# Fitting a nanobody to an SCP2 domain

This site on an SCP2 domain-containing protein from Actinomycetota poses a problem of mixed chemistry. Phenylalanine, methionine and leucine side chains lie among acids and lysines, across helices, loops and a strand. A binder has to cover the nonpolar surface while leaving the charges either solvated or paired.

The structures and binding effects described here all come from computation, and none has been measured. Numbering runs sequentially along each chain rather than following an antibody scheme.

Target sequence: MNKEIFNYLETVTQSLNINNKDNLNKIYLQIISDEDITTINLGNSNIGFENEVDYLIIKMDESTFFNLKDNKKHPEDLMFDEKIKIKGNLDLLK

Starting nanobody, the first baseline: DVQLVESGGGLVQPGGSLRLSCAASGFTSSIYLMGWFRQAPGKEREFIGAINLIIGLTYYEVSEKGRFTISRDNSKNTLYLQMNSLRPEDTAVYYCAAAVMTPNGDPRTYWGQGTLVTVSS

Predicted complex (target, then binder):
């Protein structure tokens, strides 16, 4: 995984329009590369996933992450194109 | 059966207005995103905008902001695209899309068949 991703976590969180800061510790960004999968907690930026009952995972590859960071694509467009995949409790986005 | 059916396309003169409809039926899973796309002949599909049904916000491609309005009728499960100040370059097939969370939690996107909008004198 490209380590520069950690420099832009807040930028991409804002691009994803995640406005409820109270739930960030339950929301995870999962970055998929050719050889590995890295799951990052958006509340504290730590790597790892605890198997919790109440969570949301947002999945994307590295190129999608940087397209969001650079404002090259709308997140909604990427969701319709299945470049961004969401699993878990959608209510955490409210 | 899950269906998205667009309607309201047709021929309109430049400067005119048109309202497209997208009727969603047969969905048993939660729809969390609905939106509009268009594709002119020989061009890539273009995102117009979407309603995020979880947070209630509408998002637009920057170039279309101000001319196009997306709205939804919750009672009829219908998405609308109001298009104003139409130009010949708006000529395209317009598609509705819906993103749903399946019961196993994986997202799935459904597409309508499209409705043709022609803007010409």
């Amino acid at each position: 995984m490209n380590k520069e991703i950690f420099n832009y976590l807040e930028t991409v969180t804002q691009s994803l329009n995640i406005n409820n800061k109270d739930n960030l510790n339950k929301i995870y960004l999962q970055i998929i590369s050719d050889e590995d999968i890295t799951t990052i907690n958006l509340g504290n930026s730590n790597i790892g996933f605890e198997n919790e009952v109440d969570y949301l995972i947002i999945k994307m590859d590295e190129s999608t992450f940087f397209n969001l960071k650079d404002n090259k694509k709308h997140p909604e467009d990427l969701m319709f194109d299945e470049k961004i995949k969401i699993k878990g409790n959608l209510d955490l986005l409210k | 059966d899950v269906q998205l059916v667009e309607s309201g396309g047709g021929l309109v003169q430049p400067g005119g207005s048109l309202r497209l409809s997208c009727a969603a039926s047969g969905f048993t899973s939660s729809i969390y995103l609905m939106g509009w796309f268009r594709q002119a002949p020989g061009k890539e599909r273009e995102f117009i905008g979407a309603i995020n049904l979880i947070i209630g916000l509408t998002y637009y491609e920057v170039s279309e902001k101000g001319r196009f309005t997306i709205s939804r009728d919750n009672s009829k499960n219908t998405l609308y695209l109001q298009m104003n100040s139409l130009r010949p370059e708006d000529t395209a097939v317009y598609y509705c899309a819906a993103a749903v969370m399946t019961p196993n939690g994986d997202p799935r996107t459904y597409w309508g068949q499209g409705t043709l909008v022609t803007v010409s004198s």

## 1. G105L

G105L, in CDR3, ranks about level with the baseline and is not kept. Glycine only grazes target I86 and K87, while leucine rests against K87. That added contact brings no predicted gain.

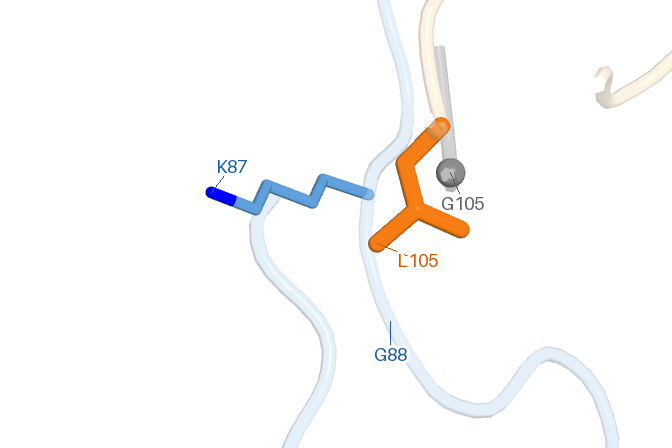
G105L near target K87 and G88, with the old side chain gray, the new one orange and target residues blue. These views use one predicted model apiece and draw its polar contacts as dashes; only those that persist from model to model count as bonds in the text.

## 2. Y59A

Y59A, in CDR2, ranks better and becomes the baseline. Tyrosine hydrogen-bonds to target N17 and lies against N17 and E76, whereas alanine makes no lasting contact. The contacts do not explain why giving these up helps.

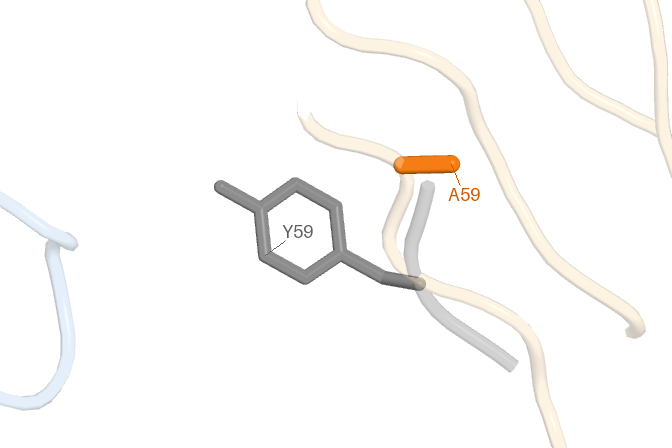
Y59A, with the old binder laid onto the new pose and no target residue close enough to draw.

## 3. L33M+T109S

The L33M+T109S mutant ranks lower. In CDR1, methionine meets target E76, M79 and F80 just as leucine does. In CDR3, serine preserves threonine's hydrogen bonds to target F80 and E82. Binder F47 loses touch with F80, which may matter, but neither edit can be singled out.

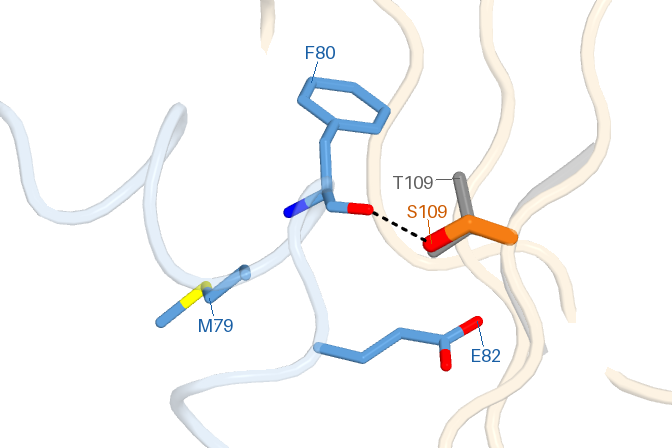
T109S beside target M79, F80 and E82.

## 4. T109Y

T109Y is predicted to be harmless, but is not kept. The side-chain hydrogen bond moves from the backbone of target F80 to that of M79, and the bond to E82 disappears. CDR3 gains hydrogen bonds to target K87 and G88, while binder F47, A50 and A99 lose F80. Gains and losses may cancel.

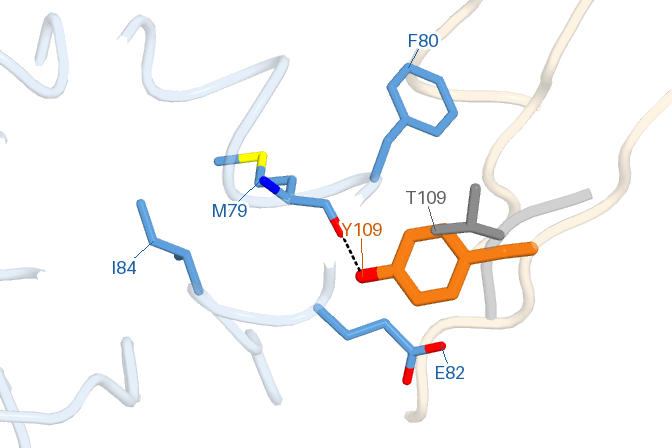
T109Y among target M79, F80, E82 and I84.

## 5. A99L

A99L, in CDR3, ranks higher and joins Y59A in the baseline. Alanine reaches only target F80, while leucine also reaches M79. Binder Y32 picks up target M79, I86 and L93 as well. The larger aliphatic side chain probably fills out a hydrophobic cluster, shielding it from water.

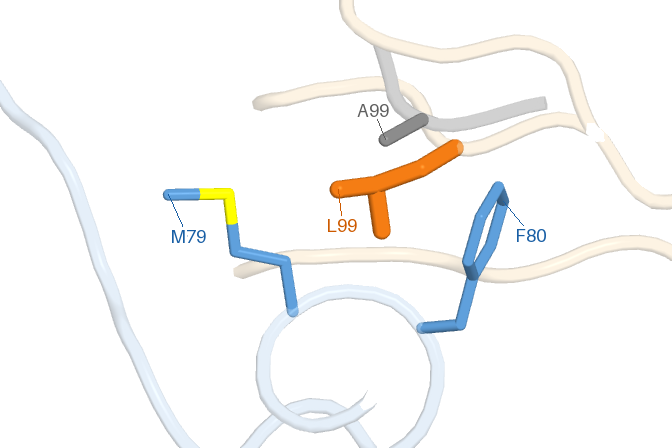
A99L beside target M79 and F80.

## 6. I55E

I55E, in CDR2, is predicted to be harmful. Isoleucine leans on target N17, but glutamate finds no stable partner, and binder L57 also loses N17. The carboxylate may prefer water, loosening this edge of the interface.

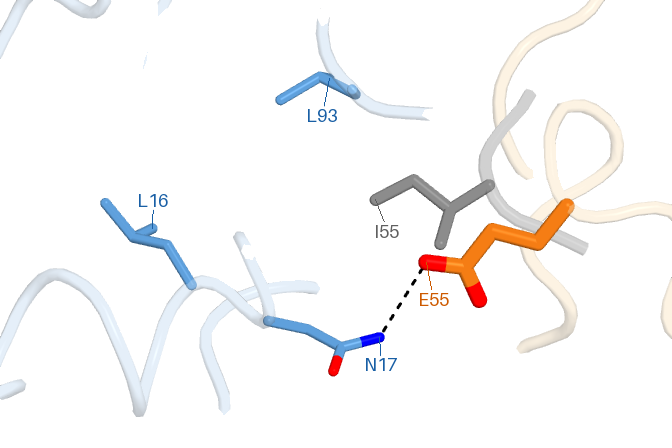
I55E near target L16, N17 and L93.

## 7. L33N+P107I

Together, L33N+P107I rank far worse. Asparagine retains target F80 but gives up E76 and M79. In CDR3, isoleucine trades proline's contacts with target E82 and K85 for I86 and L90, including a backbone hydrogen bond to I86. A polar group in the nonpolar cluster is a plausible cause, though the pair does not isolate it.

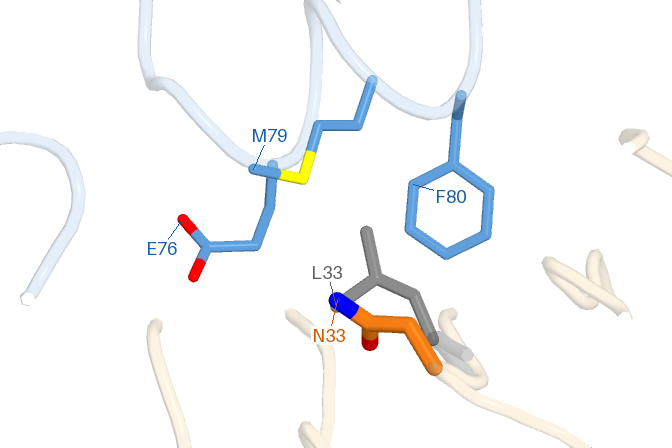
L33N with target E76, M79 and F80.

## 8. I54Y

With I54Y, in CDR2, the ranking hardly moves and the baseline stands. Tyrosine keeps isoleucine's contacts with target L90 and K94 and adds a hydrogen bond to D91. Binder Y32 meanwhile loses target I86 and L93, perhaps offsetting that bond.

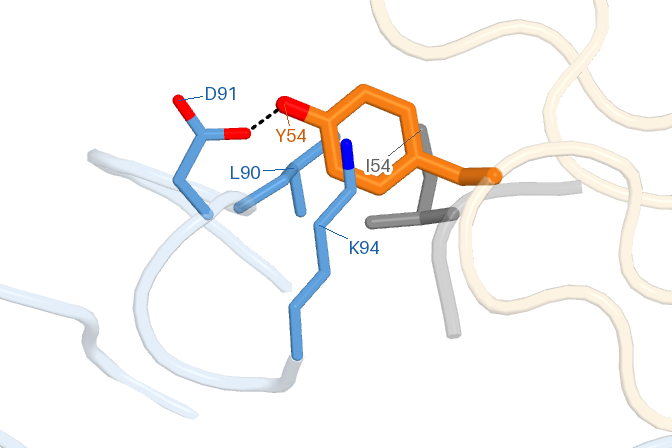
I54Y beside target L90, D91 and K94.

## 9. L99F+M101D

L99F+M101D, both in CDR3, ranks worse. Phenylalanine covers target M79 and F80 as leucine does, but aspartate loses methionine's contact with target I86. Placing a charge near nonpolar surface may be the cost, although the bulkier ring could contribute.

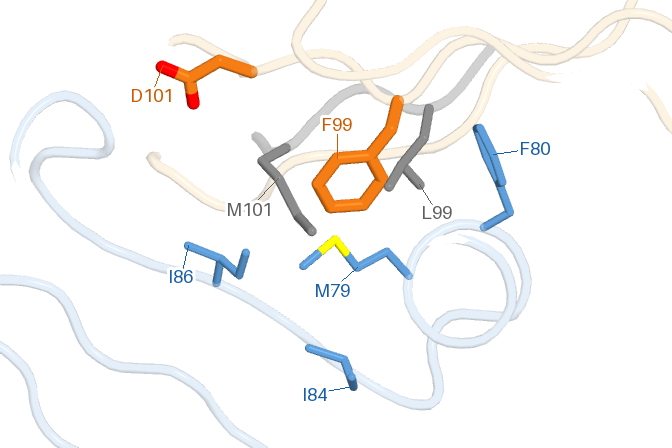
L99F+M101D with target M79, F80, I84 and I86.

## 10. M34D

The CDR1 edit M34D ranks lower. Both side chains merely brush target F80, yet binder Y32 loses target M79, I86 and L93. This position usually faces the nanobody core, so a buried charge may be disturbing the loop that presents Y32.

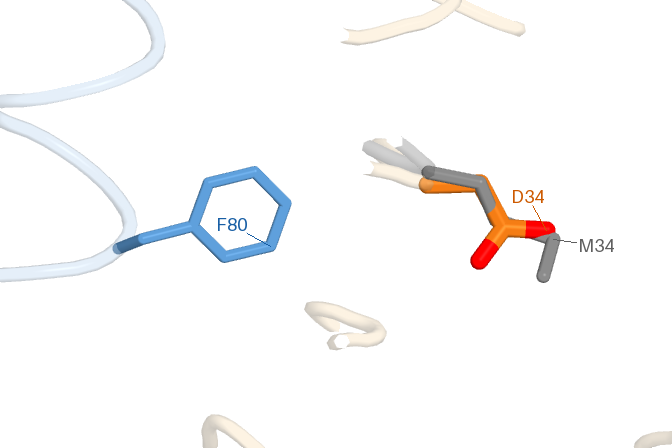
M34D near target F80.

## 11. G35L+R108M

G35L+R108M is predicted to be harmful. At the end of CDR1, leucine presses on target F80, which glycine scarcely reaches. Binder W111 also gains F80, but L33 and A50 lose it. In CDR3, methionine drops arginine's faint contact with target E82. Crowding around F80 is a reasonable inference, though the edits are not separated.

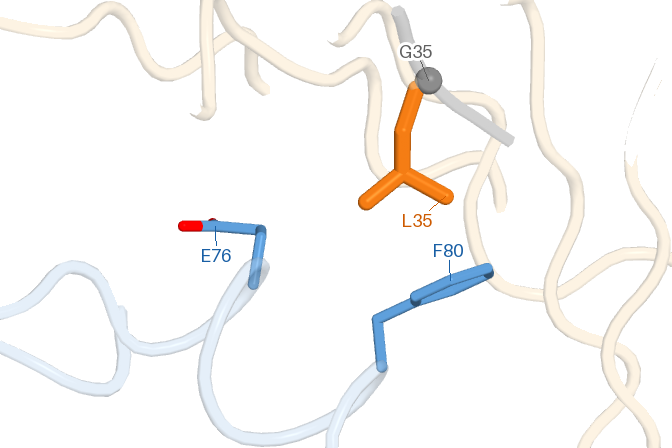
G35L beside target E76 and F80.

## 12. I54G

I54G ranks far lower than the baseline. Removing the side chain forfeits target L90 and K94. Binder Y32 also loses target I86 and L93, and binder L57 loses N17. Lost nonpolar cover and a more flexible CDR2 could both contribute.

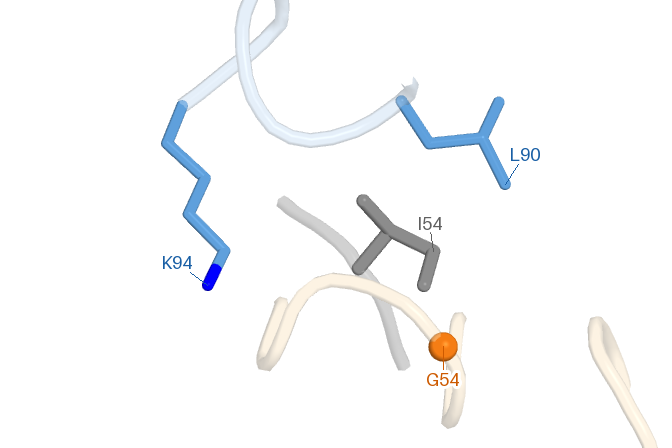
I54G with target L90 and K94.

## 13. Y32L+M101I

The Y32L+M101I mutant ranks worse. In CDR1, tyrosine spans target M79, I86, L90 and L93, a patch that leucine only skims. In CDR3, isoleucine touches target L90 where methionine touches I86. Losing the broad ring may explain the result, but either edit could be responsible.

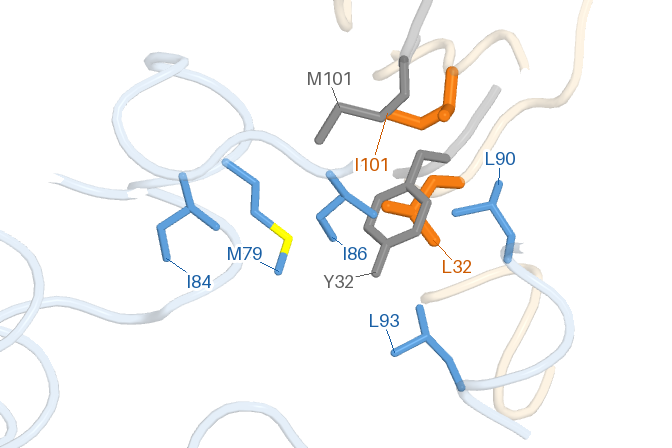
Y32L+M101I among target M79, I84, I86, L90 and L93.

## 14. I54T

I54T is predicted to be harmless and leaves the baseline unchanged. Threonine releases target K94 but stays on L90. Isoleucine, tyrosine and threonine all reach L90 and rank alike, while glycine does neither, suggesting that L90 is the more important partner.

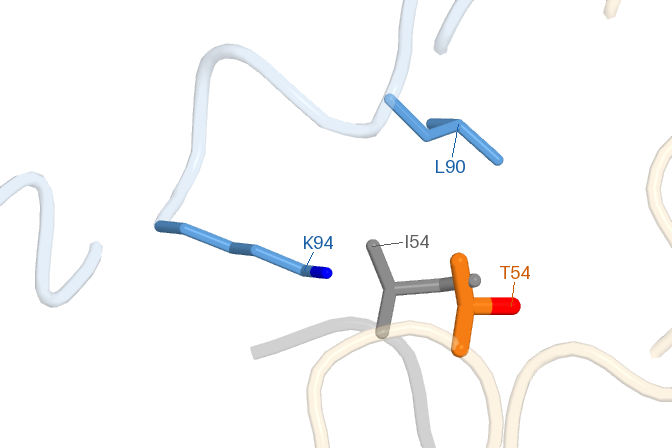
I54T near target L90 and K94.

## 15. L33E

L33E ranks far worse. Leucine sits against target E76, M79 and F80, but the mutant cannot be placed reliably, so its contacts are unknown. A carboxylate here would probably have to shed water against nonpolar groups while facing repulsion from E76.

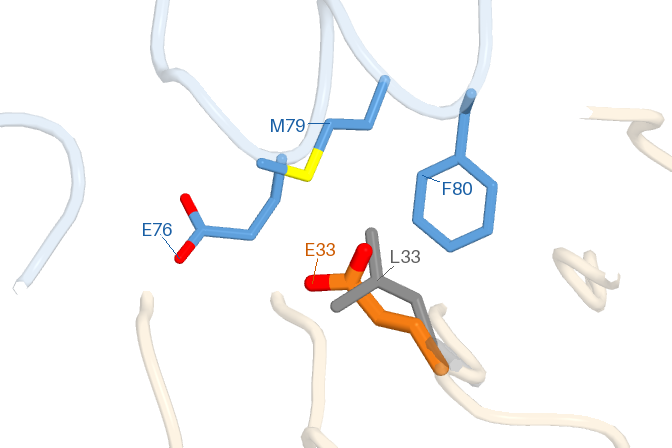
L33E laid onto the earlier design's pose, with target E76, M79 and F80.

## 16. L33V+P103Y

The pair L33V+P103Y ranks lower. Valine keeps target E76 and F80 but falls short of M79, and binder Y32 loses target M79, I86 and L93. In CDR3, tyrosine gives up proline's marginal contact with target K87. A new hydrogen bond from binder N52 to target E76 does not rescue the mutant. Leucine's reach may matter, though P103Y confounds that reading.

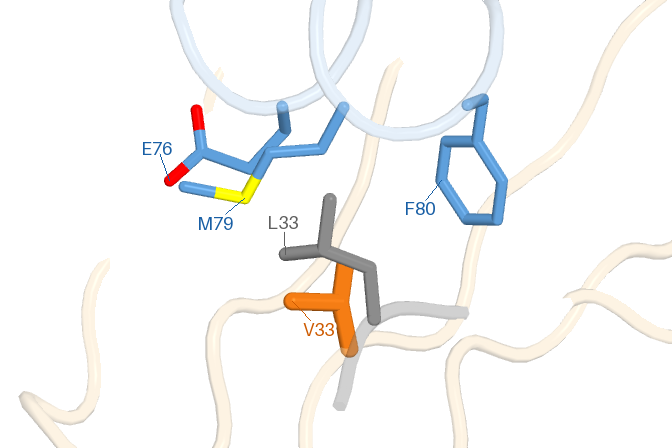
L33V beside target E76, M79 and F80.

## 17. D106L

D106L, in CDR3, is predicted to be harmful. Aspartate forms a salt bridge with target K85, whereas leucine finds no lasting partner. The backbone hydrogen bond from binder T109 to target E82 also goes. The charge pair probably helps position the loop.

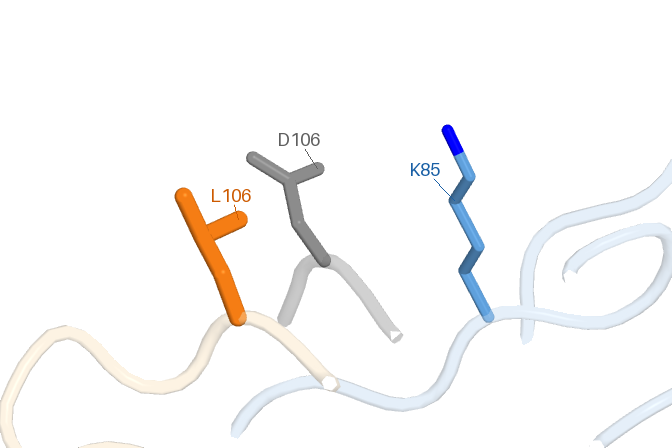
D106L near target K85.

## 18. Y32W

Y32W ranks worse. Tryptophan keeps tyrosine's contacts with target M79, I86 and L90 but misses L93. The patch appears to reward a particular ring shape more than extra hydrophobic area.

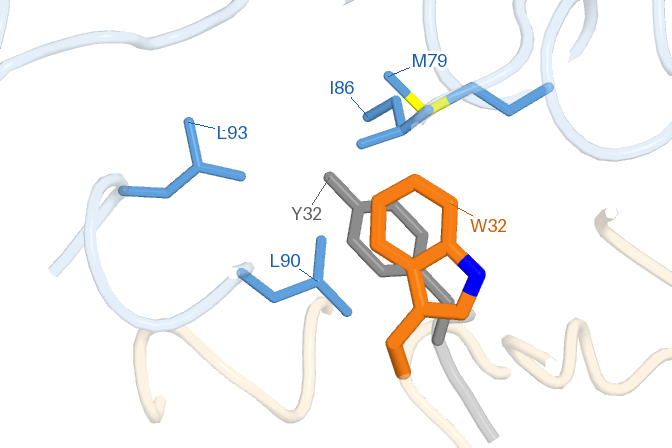
Y32W with target M79, I86, L90 and L93.

## 19. G105L+P107L

G105L+P107L ranks better and becomes the baseline. Binder position 105 shifts its backbone hydrogen bond from target I86 to G88. Binder L107 leaves proline's partners, target E82 and K85, to bond with the I86 backbone and nestle against I86 and L90. Target K87 gains a hydrogen bond from binder N104 and a salt bridge with D106, although binder Y32 loses target M79 and I86.

Unlike proline, leucine has a backbone NH, which may let CDR3 pair along the target strand. G105L alone is neutral on an earlier baseline, hinting at P107L or at cooperation between the edits, but P107L is never tried alone.

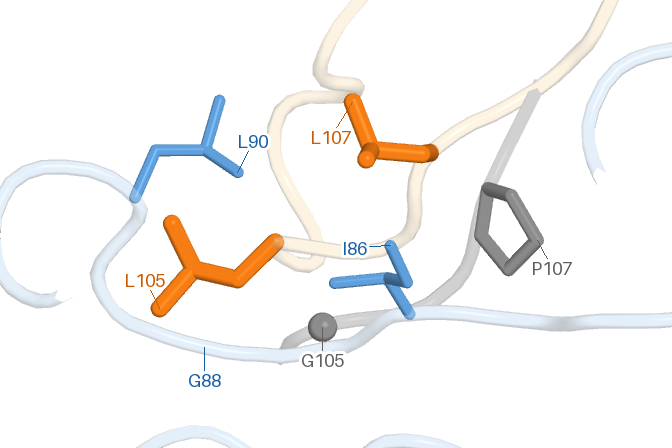
G105L+P107L with target I86, G88 and L90, the old binder laid onto the new pose.

## What the predictions favor

The best design overall is Y59A+A99L+G105L+P107L. It ranks far better than the start, and its interface is predicted with confidence.

Final sequence: DVQLVESGGGLVQPGGSLRLSCAASGFTSSIYLMGWFRQAPGKEREFIGAINLIIGLTAYEVSEKGRFTISRDNSKNTLYLQMNSLRPEDTAVYYCAALVMTPNLDLRTYWGQGTLVTVSS

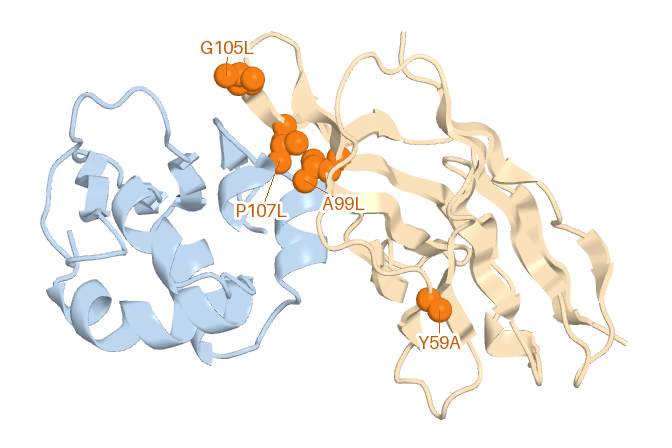
The final complex, with the target pale blue, the binder pale orange and side chains that differ from the start as orange spheres.

The predictions favor a close, largely nonpolar enclosure for target F80, built from binder L33, F37, F47, A50, A97, L99 and T109. Leucine is the preferred residue among those tried at 33 and 99. Around target L90, they favor tyrosine at binder 32 and a side chain at 54 that reaches the surface, whether isoleucine, threonine or tyrosine. Binder M101 also lies here, and both mutants that replace it rank lower.

Along target I86 to G88, they favor CDR3 backbone pairing, with leucines at binder 105 and 107 together and an aspartate at 106 to meet a target lysine. Alanine is preferred over tyrosine at binder 59.

They disfavor acids at binder 33, 34 and 55, glycine at 54, tryptophan at 32 and leucine at 106. Paired edits raise weaker cautions against bulk at 35, charge at 101 and shorter or polar side chains at 33. New contacts tend to bring little when they come at the expense of those already surrounding target F80.